# An antibody Fv against an Actinomycetota transcriptional regulator

An arginine sits on a helix of this Actinomycetota transcriptional regulator, next to an aspartate. Acidic, basic and hydrophobic side chains lie nearby, presenting a mixed surface to the binder, an antibody Fv. All structures and binding outcomes described here come from prediction rather than experiment.

Target sequence: MVADDLIIGVDDGVVTRAGEPISLSRTEFRLLVELAVSEGRICSREHLLDRVWGYGYFGDSRIVDVHIRRLRTRVEADPANPRYVVTARGLGYRLAI

Starting Fv: VH: EVQLLESGGGLVQPGGSLRLSCAASGFTISRAMLGWVRQAPGKGLEWVSSIIVIINLTYYADSVKGRFTISRDNSKNTLYLQMNSLRAEDTAVYYCAKGKPGPNYGAIDYWGQGTLVTVSS VL: DIQMTQSPSSLSASVGDRVTITCRASQYIRNYLNWYQQKPGKAPKLLIYSASSLESGVPSRFSGSGSGTDFTLTISSLQPEDFATYYCQQGRNFTPTFGQGTKVEIK

The two are predicted to dock like this:
Amino acid sequence: MVADDLIIGVDDGVVTRAGEPISLSRTEFRLLVELAVSEGRICSREHLLDRVWGYGYFGDSRIVDVHIRRLRTRVEADPANPRYVVTARGLGYRLAI
Amino acid sequence: EVQLLESGGGLVQPGGSLRLSCAASGFTISRAMLGWVRQAPGKGLEWVSSIIVIINLTYYADSVKGRFTISRDNSKNTLYLQMNSLRAEDTAVYYCAKGKPGPNYGAIDYWGQGTLVTVSS
Amino acid sequence: DIQMTQSPSSLSASVGDRVTITCRASQYIRNYLNWYQQKPGKAPKLLIYSASSLESGVPSRFSGSGSGTDFTLTISSLQPEDFATYYCQQGRNFTPTFGQGTKVEIK
């Protein structure tokens, strides 16, 4: 995935931004992948919770919000005004590409 | 209308190489999850490889790791499978496959008609 | 890897029969289970996704059920065009696996 100031690629398992390697936690990486396979469609918190945290998780779905915020700190130039990992108000999150 | 058209199959000797192509139409591959599934004559379906194109993330079945490489050319809307060090057990019809978007991405909603690869002396 | 085991491997049935095929996963896959139909010389065709969701254009006599590890495909009244091989496939992760197939033959 390529944008003006962001290149998100997984060559040899390395995620980069503007040519520099960035570190994602396992959960942050899995969220990025889930958003990517959804092809820009909205992923509900319930969808993300199920696919990323999986069977046996009984916690609050708001943990999705926490990890989306963390993902933004890694991949967005300005996490407060995200270009790529965007909120669909009241519905969930999507990858804007 | 979504269509996938494989090409590049043929007869090859053990140890040889072959590159399969899958020309896609009706959608842009740059955002898709695509892959290859093969079927040996008279046998069942076996997943071979997948690519999440937008982030260039690839996966391979253990039976082909190190020998096969999945890739794509977005400008040609085409998926590839480079097959090296071919073995008799790689003989199969190879199908190009497209996954559903969203939470159902594991389901393959479009298949090509397949291309036959025969590996024999 | 998640292994998928289908039962039976083959069956014979008559037009109008109810046909049931089962699929078992070696690990919990929730409802990430898909069913395909394949006729000789043709590519597979998606019938059911997410265990029970009917793919567009697929006749309503096909249905799927199950969750977790045990899944079932049912054809409520077998038609001549339904004689084919059926495969289950798990889509829980990015390394999908197929069952070995169930061949449905005319009696």

Numbering runs sequentially along each chain, without an antibody numbering scheme. Residues labelled heavy-chain or light-chain belong to the binder. Each round mutates the best design so far, called the reference, and is compared with it.

## Round 1: heavy-chain Leu57Tyr/Pro101Ala

Heavy-chain Leu57Tyr/Pro101Ala ranks worse than the starting design. In CDR-H2, Leu57 lies against target Val10, Phe29 and Val33, whereas tyrosine reaches only Phe29. In CDR-H3, Pro101 rests on target Glu39 and Arg41, which alanine merely grazes, and heavy-chain Pro103 also leaves target His47. Either loss of packing could be responsible.

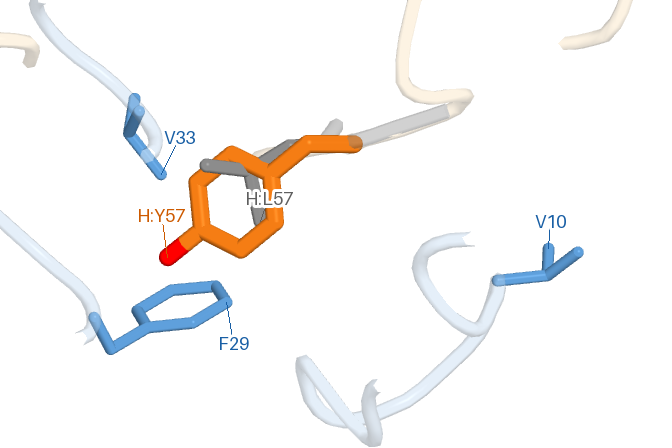
Heavy-chain Leu57Tyr beside target Val10, Phe29 and Val33, with the old side chain gray, the new one orange and target residues blue. Each close-up shows one of several predicted models, with close polar atoms joined by dashes; some don't hold up in repeat predictions, and the text doesn't count them.

## Round 2: heavy-chain Asn56His/Asn104Glu

Predicted affinity is lower for heavy-chain Asn56His/Asn104Glu. Both residues at position 56 only brush target Val10, and glutamate gives up the faint contact of Asn104 with target Arg51. Heavy-chain Pro101 loses its packing on target Glu39, so the cost may be indirect.

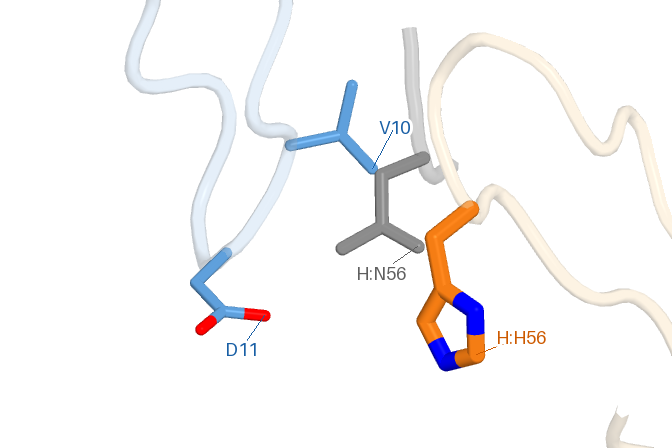
Heavy-chain Asn56His near target Val10 and Asp11.

## Round 3: heavy-chain Ile54Arg and light-chain Asn93Pro

Combining heavy-chain Ile54Arg with light-chain Asn93Pro ranks far lower. Ile54 packs against target Ala36 and Ile97 and forms a backbone hydrogen bond with Met1, while Asn93 hardly meets target Arg51. The variant has no reliably predicted binding mode. A charge on a hydrophobic patch and a proline constraining CDR-L3 are both plausible causes.

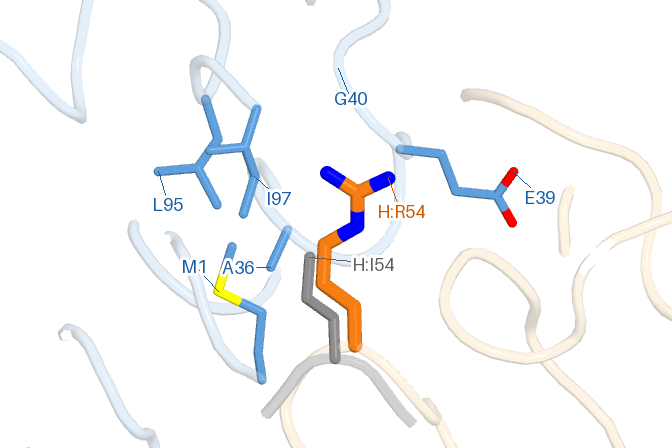
Heavy-chain Ile54Arg with target Met1, Ala36 and Ile97 among the surrounding residues.

## Round 4: heavy-chain Met33Leu/Ile54Val

Heavy-chain Met33Leu/Ile54Val ranks better and becomes the reference. In CDR-H1, Met33 only skims target Val37 and Glu39, but leucine settles against Val37. Val54 keeps the contacts with target Ala36 and Ile97, though the backbone bond to Met1 disappears. Closer hydrophobic packing on Val37 may explain the gain, but the mutations are not tested separately.

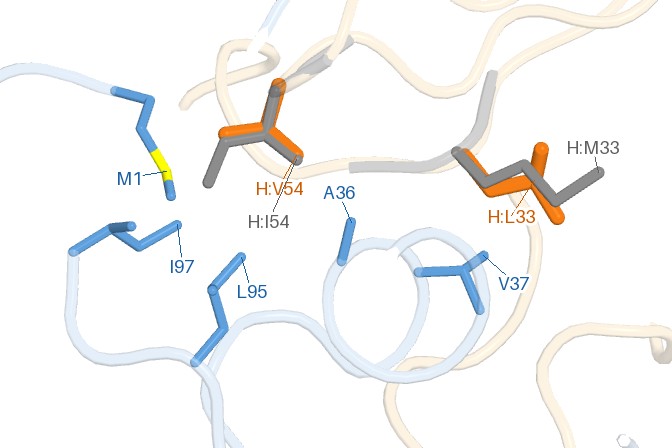
Heavy-chain Met33Leu/Ile54Val near target Ala36, Val37 and Ile97.

## Round 5: heavy-chain Ile52Met

Heavy-chain Ile52Met is predicted to be strongly deleterious. Isoleucine in this CDR-H2 position covers target Ala36 and Val37, while methionine trades Ala36 for Val33. Both side chains are hydrophobic, which suggests that this helix face selects for a compact, branched shape. Val54 and Leu33 remain in the reference, together with Ile52.

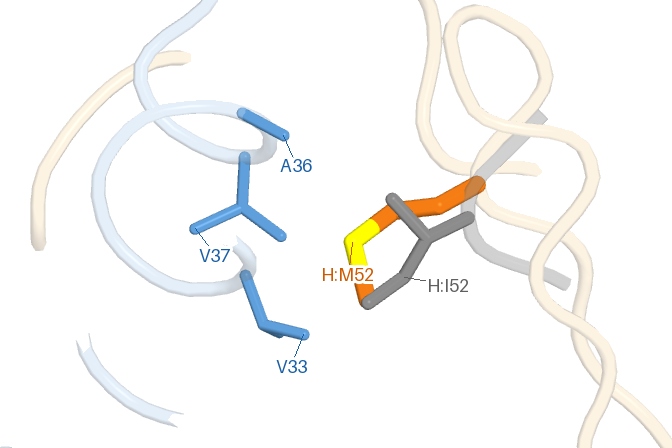
Heavy-chain Ile52Met beside target Val33, Ala36 and Val37.

## Round 6: heavy-chain Tyr105Arg

With heavy-chain Tyr105Arg, predicted affinity is higher, and the mutation is carried forward. The CDR-H3 tyrosine packs against target Glu34, Val37 and Arg51 and hydrogen-bonds to both charged residues. Arginine preserves that packing, forms a salt bridge with Glu34 and makes a backbone hydrogen bond to Arg51.

Elsewhere, heavy-chain Pro101 gains contact with target Ser38, and light-chain Arg92 loses a hydrogen bond to the backbone of target Asp50. The new salt bridge probably outweighs the repulsion from nearby Arg51.

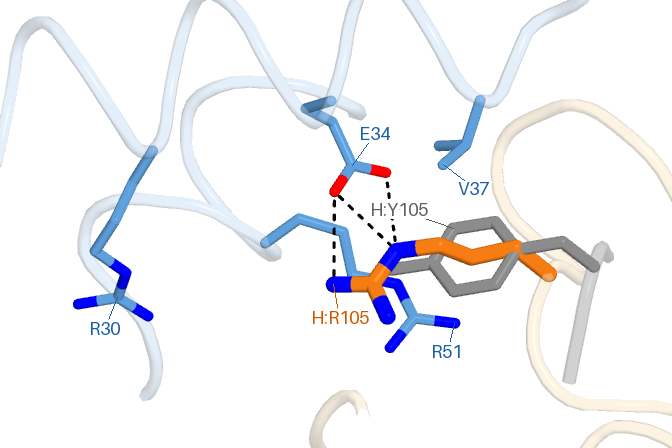
Heavy-chain Tyr105Arg among target Arg30, Glu34, Val37 and Arg51.

## Round 7: heavy-chain Asn104Asp and light-chain Pro96Ile

Heavy-chain Asn104Asp with light-chain Pro96Ile is predicted to be neutral, and neither is kept. Aspartate stays as marginal to target Arg51 as asparagine, forming no salt bridge despite its opposite charge. Light-chain position 96 has no persistent target contact with either side chain.

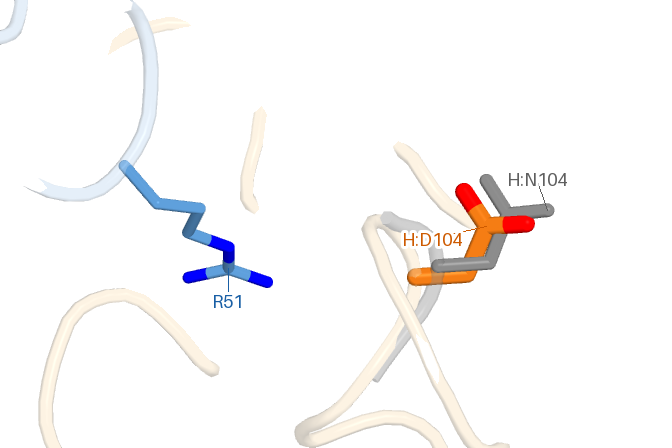
Heavy-chain Asn104Asp near target Arg51.

## Round 8: heavy-chain Pro103Ile

Heavy-chain Pro103Ile ranks about level with the reference, which retains proline. Both residues lie against target His47 and hydrogen-bond to Arg51 through their own backbone. The proline ring seems dispensable here when another nonpolar side chain supplies the packing.

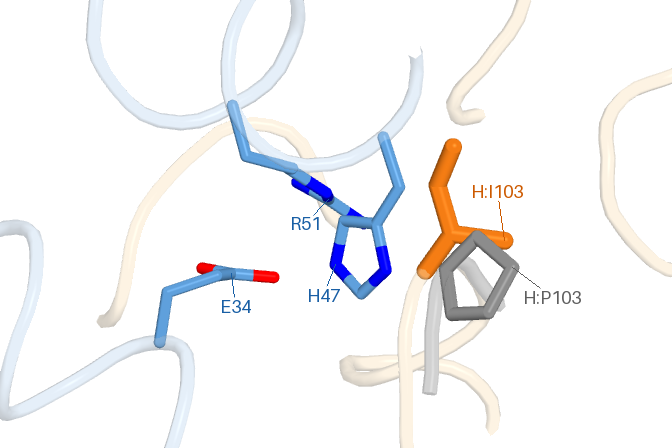
Heavy-chain Pro103Ile with target Glu34, His47 and Arg51.

## Round 9: heavy-chain Val54Trp/Pro101Asn

Predicted affinity is much lower for heavy-chain Val54Trp/Pro101Asn. Tryptophan leaves target Ile97, hydrogen-bonds to the Ala36 backbone and lies against Val37 and Glu39. Asparagine abandons the contacts of Pro101 with target Ser38, Glu39 and Arg41.

The Fv shifts on the target. Heavy-chain Asn56 gains packing on target Val10, but heavy-chain Arg31, Ile52 and Ile55 lose target Glu39, Ala36 and Val33, respectively. The bulky indole, the missing proline or both may drive this movement.

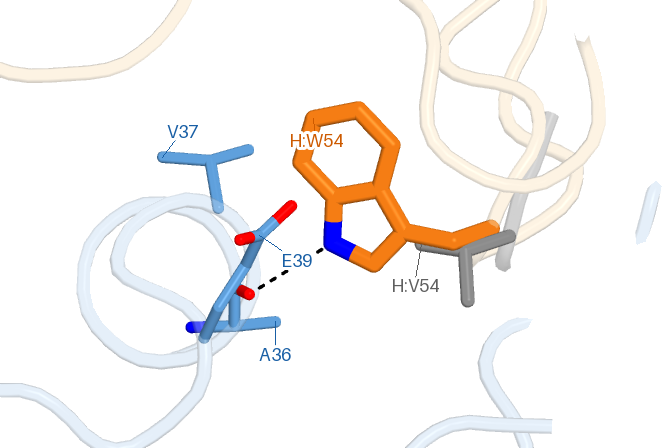
Heavy-chain Val54Trp near target Ala36, Val37 and Glu39, with the old binder superimposed on the new pose.

## Round 10: heavy-chain Pro101His and light-chain Arg30Thr

Heavy-chain Pro101His with light-chain Arg30Thr ranks far worse. Histidine adds hydrogen bonds to target Glu39 and Arg41 but loses Ser38. In CDR-L1, threonine replaces the packing and salt bridge of Arg30 on target Asp50 with a hydrogen bond, and light-chain Arg92 regains its bond to the Asp50 backbone.

Along CDR-H3, heavy-chain Lys98 loses its salt bridge to target Glu39, while Pro103 and Arg105 lose packing on target His47 and Glu34. The added hydrogen bonds apparently cannot repay these losses.

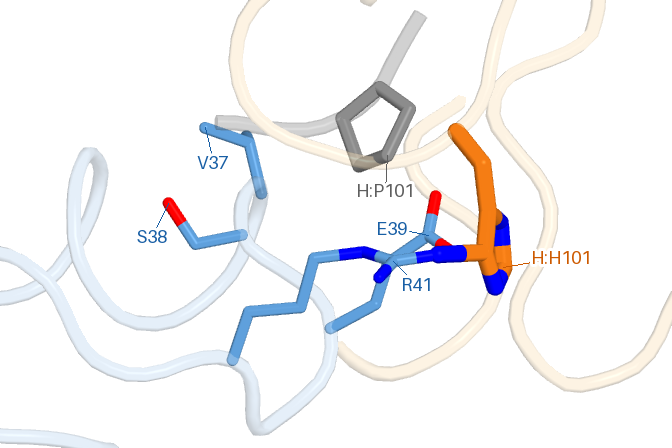
Heavy-chain Pro101His beside target Ser38, Glu39 and Arg41.

## Round 11: light-chain Tyr32Val

On its own, light-chain Tyr32Val is predicted to be highly deleterious. The CDR-L1 tyrosine hydrogen-bonds to target Asp50 and packs against Arg51. Valine keeps only the packing, which points to the reach and hydroxyl group of tyrosine as important.

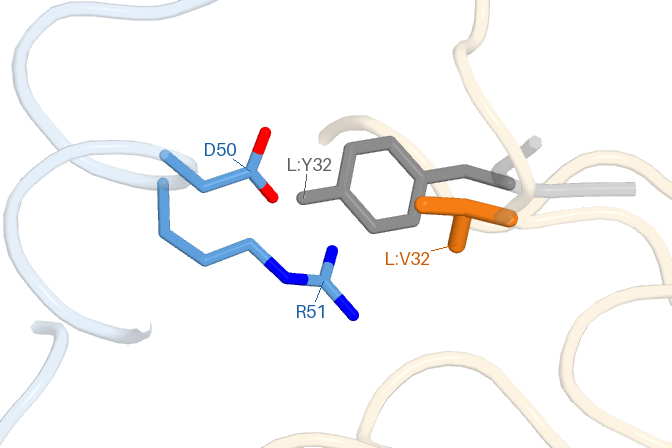
Light-chain Tyr32Val beside target Asp50 and Arg51.

## Round 12: heavy-chain Leu57Arg

Heavy-chain Leu57Arg ranks much lower than the reference. Like tyrosine in round 1, arginine keeps target Phe29 but loses Val10 and Val33. Leucine seems to fit this hydrophobic patch in a way that neither larger, more polar residue reproduces.

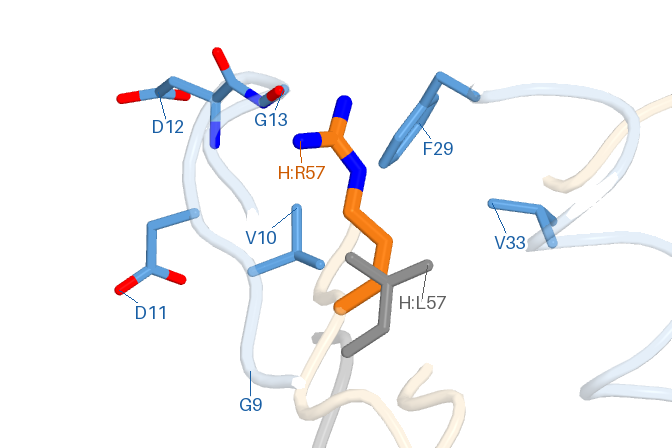
Heavy-chain Leu57Arg with target Val10, Phe29, Val33 and the stretch from Gly9 to Gly13.

## Round 13: heavy-chain Ile55Leu/Leu57Lys

For heavy-chain Ile55Leu/Leu57Lys, predicted affinity is far lower. In the reference, Ile55 contacts target Ile8, Val33 and Ala36, next to the patch under Leu57. The variant cannot be placed with confidence, so its contacts are unknown. Round 12 makes the lysine a likely culprit, though altered branching at position 55 may contribute.

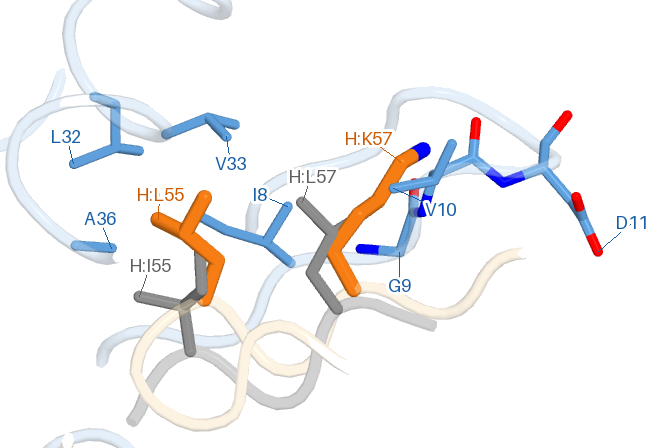
Heavy-chain Ile55Leu/Leu57Lys overlaid on the earlier design's pose, near target Ile8, Val10, Val33 and Ala36.

## Round 14: heavy-chain Pro101Leu

Heavy-chain Pro101Leu ranks far worse. Leucine keeps target Glu39 but exchanges Ser38 and Arg41 for Val37. Heavy-chain Arg31, Ile52 and Val54 lose packing on target Glu39, Ala36 and Ile97, respectively, although light-chain Arg92 recovers its bond to the Asp50 backbone.

This mutation isolates position 101, and the variants carrying alanine, asparagine or histidine there also rank lower. The compact, rigid ring of proline may help seat the neighbouring loops.

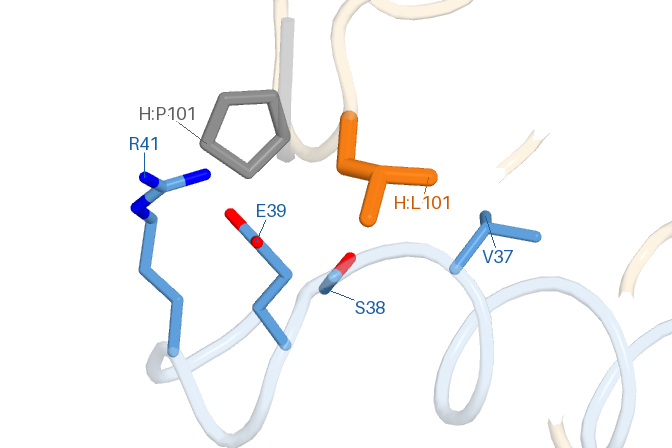
Heavy-chain Pro101Leu with target Val37, Ser38, Glu39 and Arg41.

## Round 15: heavy-chain Arg105Lys and light-chain Tyr32Ser

Together, heavy-chain Arg105Lys and light-chain Tyr32Ser are predicted to be severely deleterious. Lysine loses the packing, hydrogen bond and Glu34 salt bridge of arginine, yet its charge remains near target Arg51. Serine drops the bond to target Asp50 and scarcely reaches Arg51.

Heavy-chain Lys98, Pro101 and Pro103 also lose interactions with target Glu39, Ser38 and Arg51, respectively. Since removing Tyr32 alone is costly, the share due to lysine is uncertain.

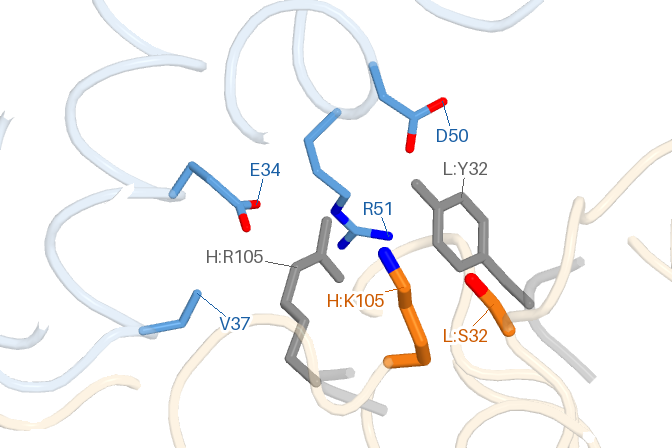
Heavy-chain Arg105Lys and light-chain Tyr32Ser near target Glu34, Val37, Asp50 and Arg51.

## Round 16: heavy-chain Ser30Asn/Val54Ile

Predicted affinity is essentially unchanged by heavy-chain Ser30Asn/Val54Ile, and the reference stays. Position 30 makes no lasting target contact, and isoleucine meets target Ala36 and Ile97 just as valine does. The two seem interchangeable, hinting that Leu33 supplies the gain in round 4.

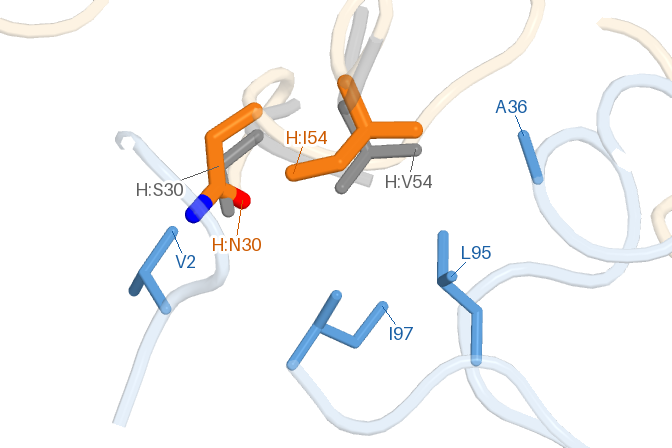
Heavy-chain Ser30Asn/Val54Ile with target Val2, Ala36, Leu95 and Ile97.

## Round 17: light-chain Tyr28Ser/Arg92Tyr

Light-chain Tyr28Ser/Arg92Tyr ranks higher and becomes the reference. Serine gives up the packing of Tyr28 on target Tyr55, and heavy-chain Ile55 loses target Ile8. In CDR-L3, Tyr92 keeps its backbone hydrogen bond to target Arg51 while removing a positive charge close to target Arg30. Relief of that repulsion is a plausible explanation, although neither mutation is tested alone.

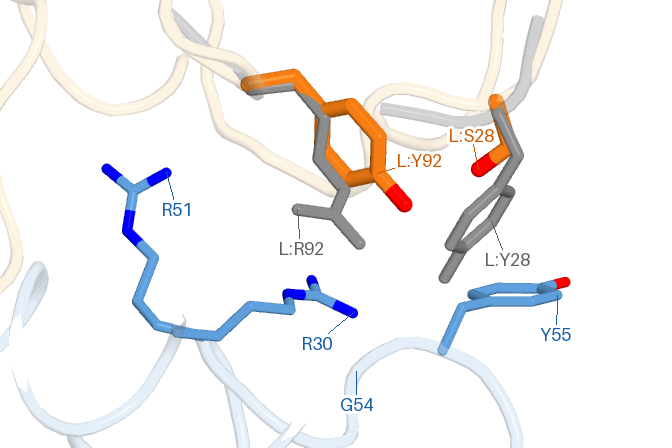
Light-chain Tyr28Ser/Arg92Tyr near target Arg30, Arg51, Gly54 and Tyr55.

## The resulting Fv

The best design overall carries heavy-chain Met33Leu/Ile54Val/Tyr105Arg and light-chain Tyr28Ser/Arg92Tyr. It ranks far better than the start, with a confidently predicted interface.

Final Fv: VH: EVQLLESGGGLVQPGGSLRLSCAASGFTISRALLGWVRQAPGKGLEWVSSIIVVINLTYYADSVKGRFTISRDNSKNTLYLQMNSLRAEDTAVYYCAKGKPGPNRGAIDYWGQGTLVTVSS VL: DIQMTQSPSSLSASVGDRVTITCRASQSIRNYLNWYQQKPGKAPKLLIYSASSLESGVPSRFSGSGSGTDFTLTISSLQPEDFATYYCQQGYNFTPTFGQGTKVEIK

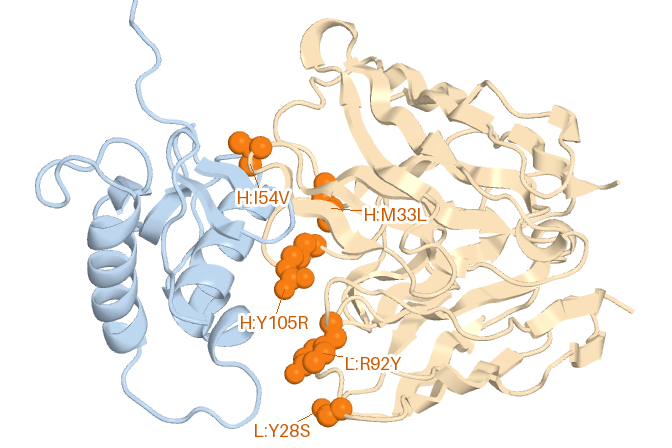
The whole final complex, with the target pale blue, the binder pale orange and side chains that differ from the start as orange spheres.

## What the target asks of a binder

On the hydrophobic surface formed by target Val10, Phe29, Val33, Ala36, Val37 and Ile97, the predictions favor branched aliphatic side chains: heavy-chain Ile52, Ile55 and Leu57, valine or isoleucine at 54, and probably Leu33. Heavy-chain position 101 prefers proline against target Ser38, Glu39 and Arg41, whereas 103 accepts proline or isoleucine.

The favored design pairs the target's acids with heavy-chain Arg105 at Glu34, heavy-chain Lys98 at Glu39, and light-chain Arg30 and Tyr32 at Asp50. Target Arg51 is held by packing and by hydrogen bonds from the backbones of CDR-H3 and CDR-L3, and an uncharged light-chain residue 92 appears preferable near target Arg30.

The predictions argue against charged or bulky residues at heavy-chain 54 and 57, methionine at heavy-chain 52, replacing heavy-chain Pro101, and shortening light-chain Tyr32.